Researcher: The target is TsaE, a tRNA threonylcarbamoyladenosine biosynthesis protein from Actinomycetota: MAATMHTKGFSATMGCGRALAPLLAAGDVLLLSGDLGAGKTQLTKGIAEGLGVVEPITSPTFNILLVHEGRIPLYHFDLYRLDHAAQLEDLDYWATIEADGVAVVEWGDRFAEARPLDGIAVTLTIEGDDERCISLEPLGERGRELAEAWALACRGLEGVG

The starting design is a 63-residue minibinder: SNVERAEALLEAVAGTPLWERFHQVLNLYYHRGKWTAENGTDEQRRKLSDRIDITAARIKAAQ

The two are predicted to dock like this:
């Protein structure tokens, strides 16, 4: 069952990310979609902060993949600059997202091949100057459990509707 | 160790055309190696070693 959250201000989007972090377990995957400026990196910042990552989070522009150490590893992918799905093999993408950490995949709708059996496809849509819509499409049973818990955890957060 | 192996592979591709293709995953293995050495299980370290083996073979085949 899909769910939708609305945020006002990047602090609210980051707050949703922080609320997700305690719910995450190794093997969880978030595929983030949305236009440039939709808040994908801000959501990822919130997740990273909630996991205890201390270094700054930026989009992994030319790096395509960054690894952050928190209470579990955070694998931060950005598929925007990949030209072909075959490049996922060069990144060891499938083995990595199923391993010992949590994967956040920006531009995760870039290739159908990147879509996991379990996870959440998250679409961020710009609704106004600082207003965003966060739509959750759960994938598989774990994705349904996680998406439901996440939406519940975000209720009542400042700037979230 | 997995860290030493990842570092060696990074050095092997540095300054070659293969760097653009492989440095991201080799950096991944470096960081996973550090984390699993301090926090991981023996199984997690062995699985990472297997991934490094596969990638090392791909680098060798691409040279």
């Amino acid at each position: 069952m899909a769910a939708t959250m609305h945020t006002k201000g990047f602090s609210a989007t980051m707050g949703c990310g922080r609320a997700l972090a305690p719910l995450l377990a190794a093997g969880d995957v978030l595929l983030l979609s949305g236009d440039l400026g939709a808040g994908k990196t801000q959501l990822t910042k919130g997740i990273a902060e909630g996991l205890g990552v201390v270094e700054p989070i930026t989009s992994p522009t030319f790096n395509i993949l960054l690894v952050h150490e928190g209470r579990i590893p955070l694998y931060h992918f950005d598929l925007y600059r990949l030209d072909h799905a075959a490049q996922l093999e060069d990144l060891d993408y499938w083995a990595t997202i199923e391993a010992d950490g949590v994967a956040v995949v920006e531009w995760g709708d870039r290739f159908a091949e990147a879509r996991p059996l379990d996870g959440i496809a998250v679409t961020l849509t710009i609704e106004g100057d600082d207003e965003r819509c966060i739509s959750l499409e759960p994938l598989g049973e774990r994705g349904r459990e996680l998406a439901e818990a996440w939406a519940l955890a975000c209720r009542g957060l400042e700037g979230v509707g | 160790s997995n860290v030493e192996r990842a570092e060696a592979l990074l050095e092997a591709v540095a300054g070659t055309p293969l760097w653009e293709r492989f440095h991201q995953v080799l950096n991944l293995y470096y960081h996973r190696g550090k984390w699993t050495a301090e926090n991981g299980t023996d199984e997690q370290r062995r699985k990472l070693s297997d991934r490094i083996d596969i990638t090392a073979a791909r680098i060798k085949a691409a040279q």

Where does it sit?

Modeller: Its second and third helices face a mixed surface. The target offers nonpolar side chains at Ile64, Leu65, Val67, Pro73, Tyr75 and Leu91, and acidic ones at Glu69, Glu89, Asp90, Asp92 and Asp100. All structures and effects here are computed by comparing predicted interfaces, not measured. Swapped residues are always the binder's, and the partners they touch are the target's.

Researcher: Glu4, in the first helix, has no stable contact, while Val25, in the second, rests against Asp90, Leu91 and Asp92. Does Glu4→Ala + Val25→Arg enhance predicted affinity?

Modeller: No, it is greatly diminished, and the mutant has no reliable docking position. Arginine looks suited to those acidic neighbours, so the contacts don't explain this. The starting design stays.

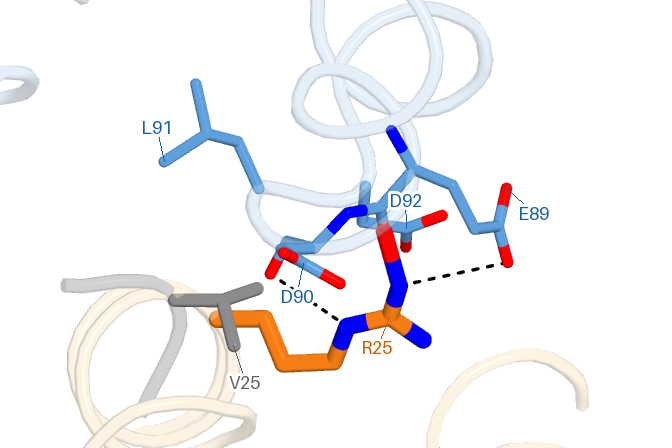
Val25→Arg by target Glu89, Asp90, Leu91 and Asp92, with the old side chain gray, the new one orange and target residues blue. Dashes in these pictures mark polar contacts in a single prediction; only those that persist from model to model count as bonds in the text.

Researcher: Thr36, in the second helix, only grazes Asp100. Is Thr36→Val a gain or a loss?

Modeller: A large predicted gain, making this the best design so far. Val36 has no lasting target contact, but binder Arg32 gains a salt bridge to Glu69 and contact with Pro73, and binder Phe22 reaches Asp90. Binder Leu28, His31 and Trp35 lose touch with Thr96, Val67 and Pro73, respectively. The benefit is probably indirect, through how the helix settles.

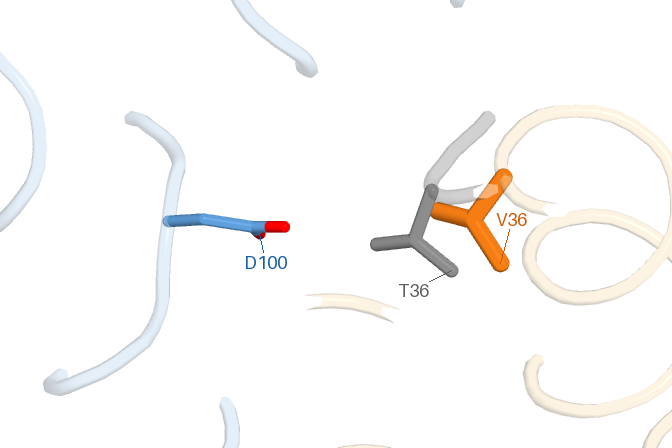
Thr36→Val near target Asp100.

Researcher: Arg58, in the third helix, forms salt bridges with Glu89 and Asp90 and hydrogen-bonds to the Glu89 backbone. What is the consequence of Arg58→Lys?

Modeller: None, as predicted binding is about the same. Lysine keeps the Glu89 interactions and loses Asp90, suggesting that this second bridge is dispensable. The swap isn't carried forward.

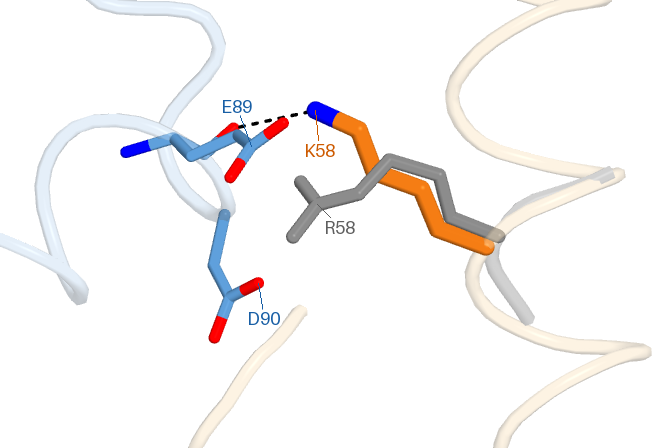
Arg58→Lys beside target Glu89 and Asp90.

Researcher: With Val36 in place, Val25 lies against Leu91 and Asp92, and Glu4 still has no regular partner. How would Glu4→Ala + Val25→Arg change the interaction now?

Modeller: It is predicted to strengthen it, and both swaps enter the best design so far. Arg25 forms salt bridges with Glu89 and Asp92 and hydrogen-bonds to the backbone of Glu89 and Asp90. Binder Leu28 regains Thr96, though binder Phe22 leaves Asp90 and binder Arg58 loses its backbone bond. Ala4 stays off the interface, so arginine is the likelier contributor, but neither swap appears alone. The same pair fares oppositely with Thr36 and Val36, so background matters.

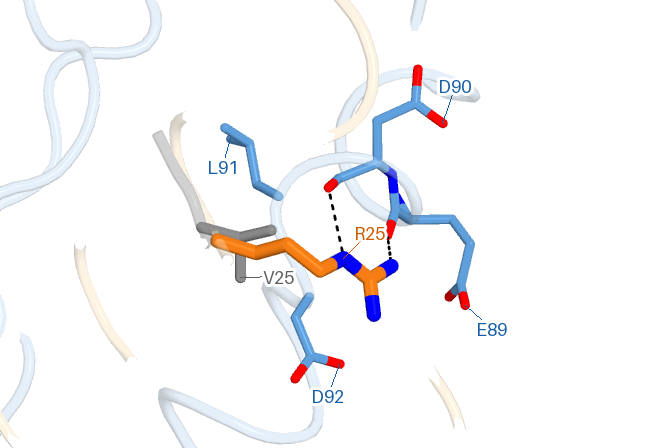
Val25→Arg with target Glu89, Asp90, Leu91 and Asp92.

Researcher: Arg51, in the third helix, pairs with Asp92, leans on Ala95 and hydrogen-bonds to Thr96. Does binding get worse or better with Arg51→Thr?

Modeller: Much worse, by the prediction, with no dependable complex. Threonine is short and uncharged, so it presumably can neither span the gap nor offset Asp92's charge. Arg51 stays.

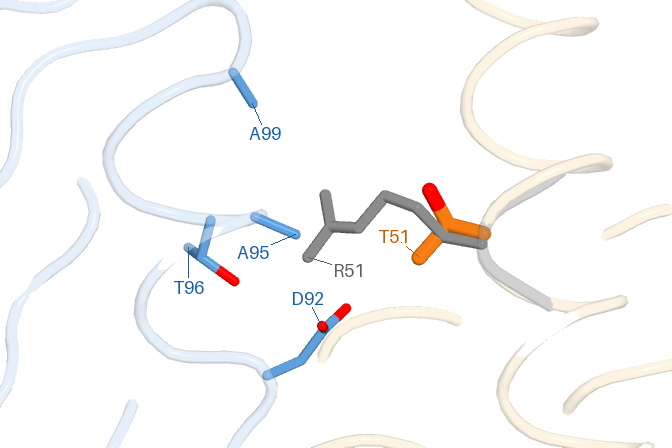
Arg51→Thr overlaid on the earlier pose, with target Asp92, Ala95, Thr96 and Ala99.

Researcher: Arg32 lies across Val67, Pro73 and Tyr75, hydrogen-bonds to that tyrosine, and forms salt bridges with Glu69 and Asp100. Trp35, a helical turn along, touches Glu69. Should Arg32→Lys + Trp35→Asn be avoided?

Modeller: Yes, predicted binding drops sharply and the placement becomes uncertain, so both are dropped. Lysine keeps the charge but lacks arginine's flat guanidinium group, which can engage several partners at once. Asparagine offers far less surface than tryptophan. Either could be responsible.

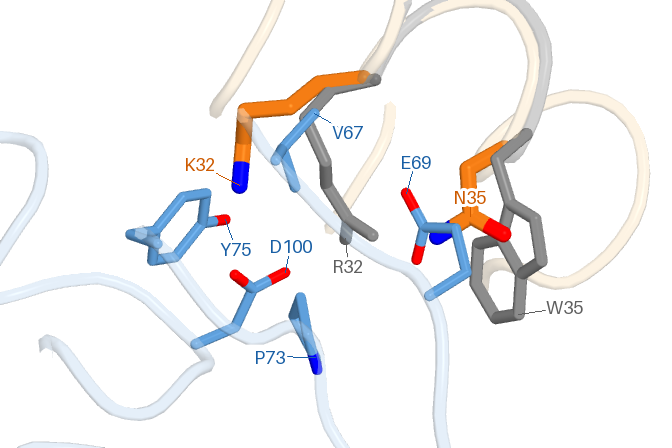
Arg32→Lys + Trp35→Asn overlaid on the earlier pose, with target Val67, Glu69, Pro73, Tyr75 and Asp100.

Researcher: Gln44, in the third helix, hydrogen-bonds to Asp100, and Arg58 pairs with Glu89. Does Gln44→Asp + Arg58→Glu raise affinity over the best design so far?

Modeller: No, predicted affinity falls steeply, and neither is kept. Asp44 hardly reaches Asp100, and Glu58 puts a negative charge near Glu89. Binder Arg21 and Arg25 also lose their bridges to Asp90 and Asp92, despite some new contacts along the second helix. Repulsion from the acidic surface is the likely cause, though the two swaps can't be separated.

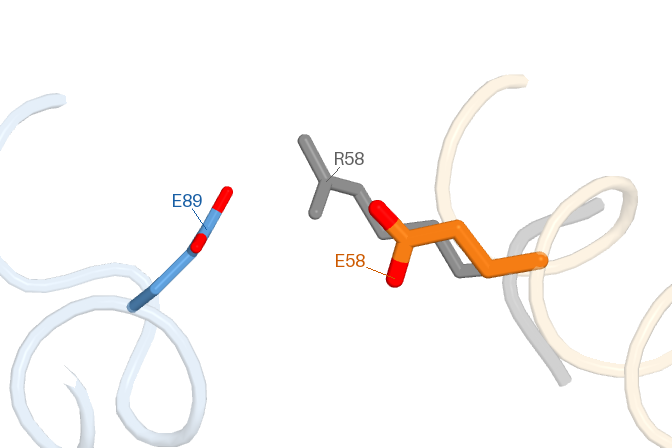
Arg58→Glu beside target Glu89.

Researcher: Tyr29, in the second helix, hydrogen-bonds to Asp92. Does Tyr29→His come out as a gain or a loss?

Modeller: Seemingly a heavy loss, with no trustworthy binding mode predicted. Histidine can donate a hydrogen bond too, but it is shorter and may not reach where the tyrosine hydroxyl does. Tyr29 remains.

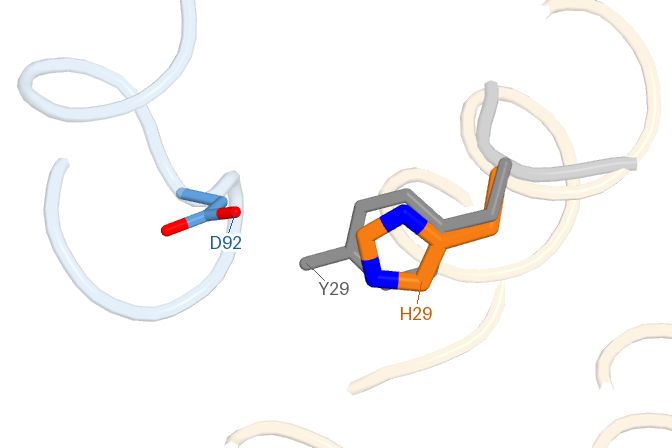
Tyr29→His overlaid on the earlier pose, with target Asp92.

Researcher: Trp35 rests against Glu69. In brief, what does Trp35→Gly do to binding?

Modeller: A steep predicted decline, leaving the docking unresolved. Glycine removes the large ring and tends to destabilize helices, and either effect could matter. Trp35 stays, and this suggests that its replacement may also have hurt the Lys32 double mutant.

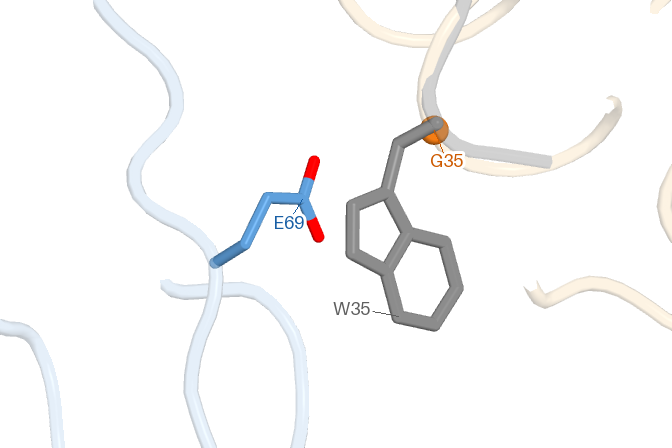
Trp35→Gly overlaid on the earlier pose, with target Glu69.

Researcher: Arg25 engages Glu89, Asp90 and Asp92, while Arg51 meets Asp92, Ala95 and Thr96. How would Arg25→Tyr + Arg51→Asp affect the interaction?

Modeller: It is expected to weaken it greatly, and no convincing complex emerges. Both positive charges flanking Asp92 disappear and a negative one arrives, which probably makes this patch repulsive. The best design so far keeps both arginines.

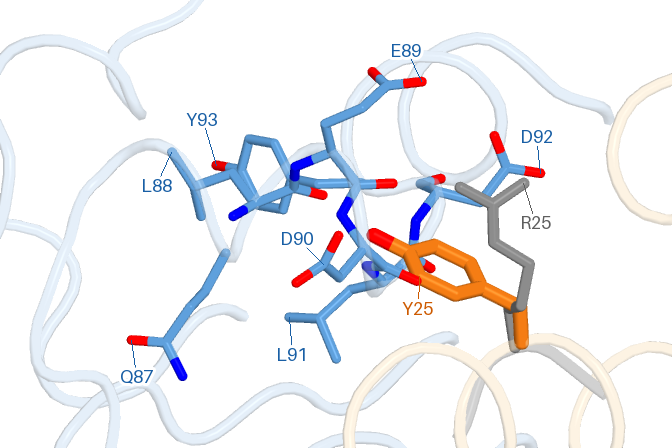
Arg25→Tyr overlaid on the earlier pose, with target residues Gln87 through Tyr93.

Researcher: Arg32 bridges Glu69 and Asp100, and Gln44 also bonds to Asp100. Is binding better or worse with Arg32→Glu + Gln44→Leu?

Modeller: Far worse, most likely, as the prediction finds no secure placement. Glutamate would sit between acidic target residues, and leucine's side chain cannot hydrogen-bond. The charge reversal is the more obvious suspect, but it isn't isolated. Neither swap is retained.

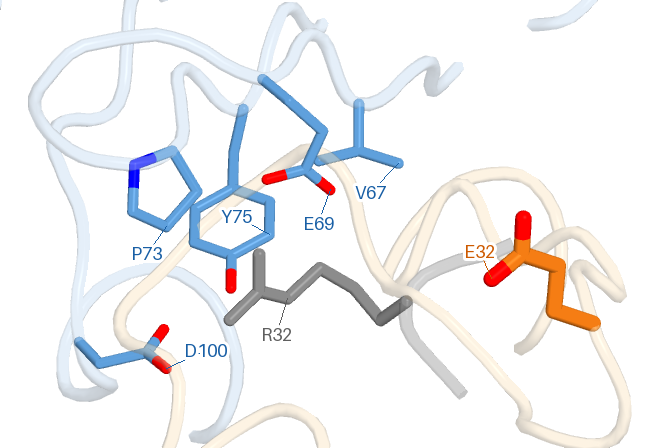
Arg32→Glu overlaid on the earlier pose, with target Val67, Glu69, Pro73, Tyr75 and Asp100.

Researcher: Gln24, in the second helix, lies against Ile64 and Leu91, and Arg58 has its salt bridge to Glu89. Should Gln24→Val + Arg58→His be avoided?

Modeller: No, it boosts predicted binding and becomes the best design so far. Val24 keeps Ile64 and Leu91 and adds Leu65. His58 only brushes Glu89, and binder Arg25 loses its bridge to Asp92. A nonpolar side chain in a nonpolar patch plausibly outweighs those losses, though the gain belongs to the pair. Position 58 apparently can do without a salt bridge.

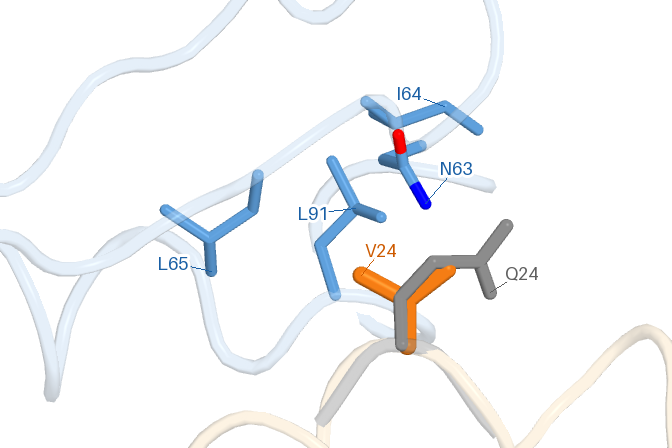
Gln24→Val among target Asn63, Ile64, Leu65 and Leu91.

Researcher: Also in the second helix, Arg21 pairs with Asp90, and Leu28 nestles among Leu65, Val67, Tyr75 and Thr96. Does Arg21→Tyr + Leu28→Arg enhance affinity?

Modeller: No, predicted affinity is much diminished, with no credible bound arrangement, so neither is adopted. The mutant gives up a salt bridge and would push a charge into a largely nonpolar patch. Both seem costly, but their shares are unknown.

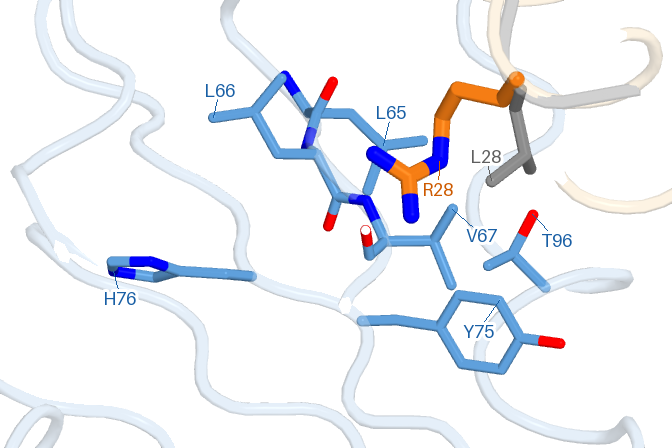
Leu28→Arg overlaid on the earlier pose, with target Leu65, Leu66, Val67, Tyr75, His76 and Thr96.

Researcher: Val24 touches Ile64, Leu65 and Leu91. Would you call Val24→Trp a gain or a loss?

Modeller: A large predicted loss, and the binder's position is no longer clear. Glutamine and valine both fit here, so tryptophan is probably too bulky, however hydrophobic it is. Val24 stays.

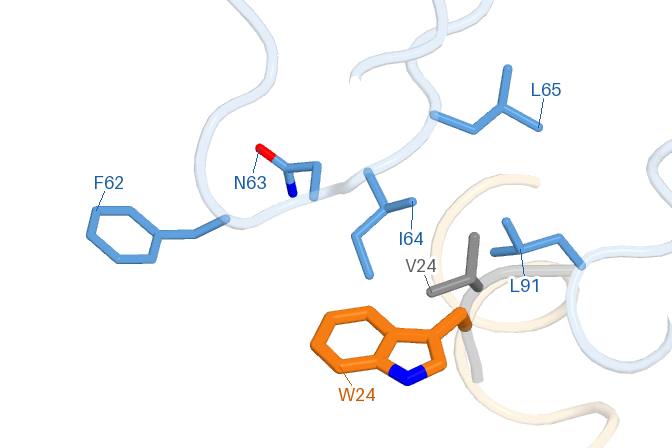
Val24→Trp with target Phe62, Asn63, Ile64, Leu65 and Leu91.

Researcher: Arg25 now bonds to the backbone of Glu89 and Asp90 and lies against Asp92, which Arg51 still bridges. What is the consequence of Arg25→Glu + Arg51→Val?

Modeller: A severe predicted decline, without a well-defined complex, so both are discarded. Glutamate cannot donate those backbone hydrogen bonds and would face acidic neighbours. Valine, like threonine, lacks the reach and charge of Arg51, which might alone be enough to explain the result.

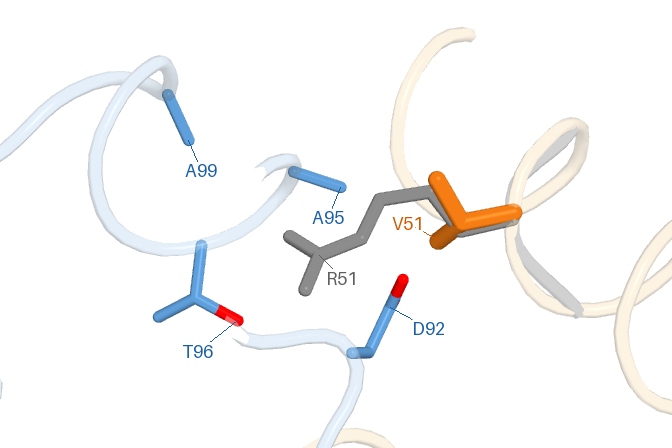
Arg51→Val overlaid on the earlier pose, with target Asp92, Ala95, Thr96 and Ala99.

Researcher: Arg32 still contacts Val67, Pro73 and Tyr75 and pairs with Glu69 and Asp100. How would Arg32→Pro change things?

Modeller: It is predicted to weaken binding drastically, with no reliable docking. Proline can make none of those polar interactions and may also kink the main binding helix, so even this single swap can't separate lost contacts from a distorted backbone. Arg32 remains.

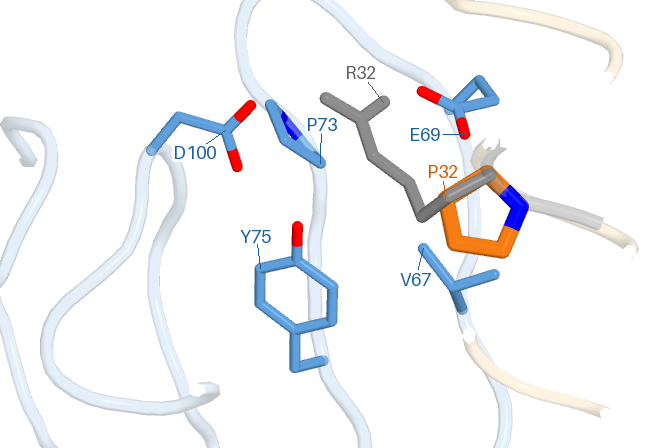
Arg32→Pro overlaid on the earlier pose, with target Val67, Glu69, Pro73, Tyr75 and Asp100.

Researcher: Arg25 holds the backbone of Glu89 and Asp90, and Arg32 links Glu69, Tyr75 and Asp100. Does binding get worse or better with Arg25→Leu + Arg32→Ile?

Modeller: Much worse, in the prediction, and the complex is again uncertain. Nonpolar side chains might preserve some packing, but would probably cover acidic groups while offering them no partner. Neither swap is kept.

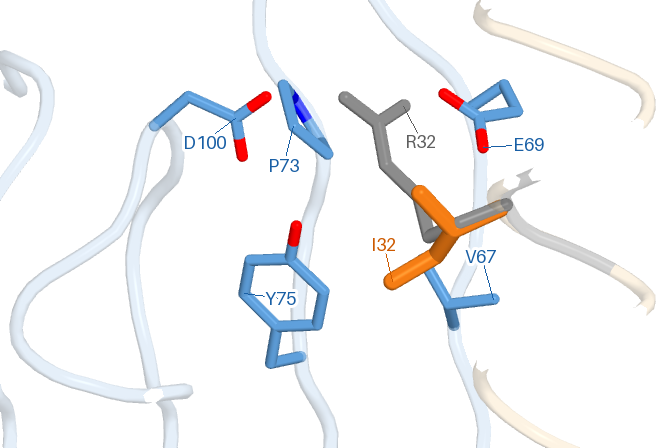
Arg32→Ile overlaid on the earlier pose, with target Val67, Glu69, Pro73, Tyr75 and Asp100.

Researcher: Which design is best overall?

Modeller: The one carrying Glu4→Ala + Gln24→Val + Val25→Arg + Thr36→Val + Arg58→His. It has a confidently modelled interface and far better predicted binding than the start.

Its sequence is: SNVARAEALLEAVAGTPLWERFHVRLNLYYHRGKWVAENGTDEQRRKLSDRIDITAAHIKAAQ

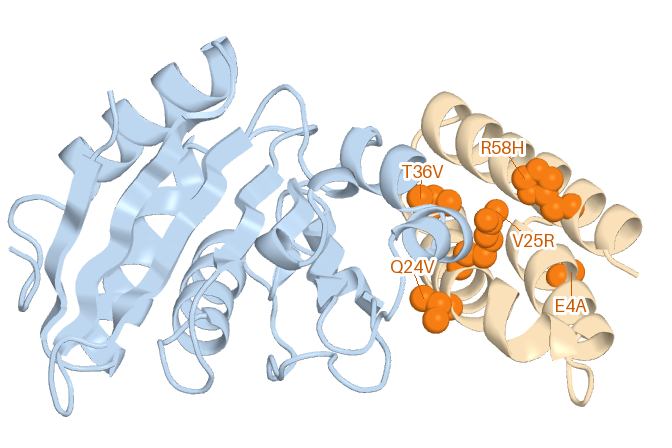
The final complex, with the target pale blue, the binder pale orange and side chains that differ from the start as orange spheres.

Researcher: What does this target want from a binder?

Modeller: The predictions favor nonpolar packing bordered by long, positive side chains and hydrogen-bond donors. Binder position 24 suits a compact nonpolar residue against target Ile64, Leu65 and Leu91, with binder Leu28 alongside on target Val67 and Tyr75. Arginine is favored at binder position 32 for target Glu69 and Asp100, at 51 for Asp92, at 21 for Asp90, and at 25 for the backbone of Glu89 and Asp90. Binder Tyr29, Trp35 and Gln44 complete the interface, although the evidence for 21, 24, 25, 28 and 44 comes wholly or partly from paired swaps.

Valine at binder position 36 appears to help indirectly, and arginine at 25 is favored only alongside it. Position 58 tolerates lysine or histidine. The predictions argue against acidic residues facing this acidic surface, shorter side chains at 29, 35 or 51, a bulky ring at 24, a charge at 28, and glycine or proline in the binding helix.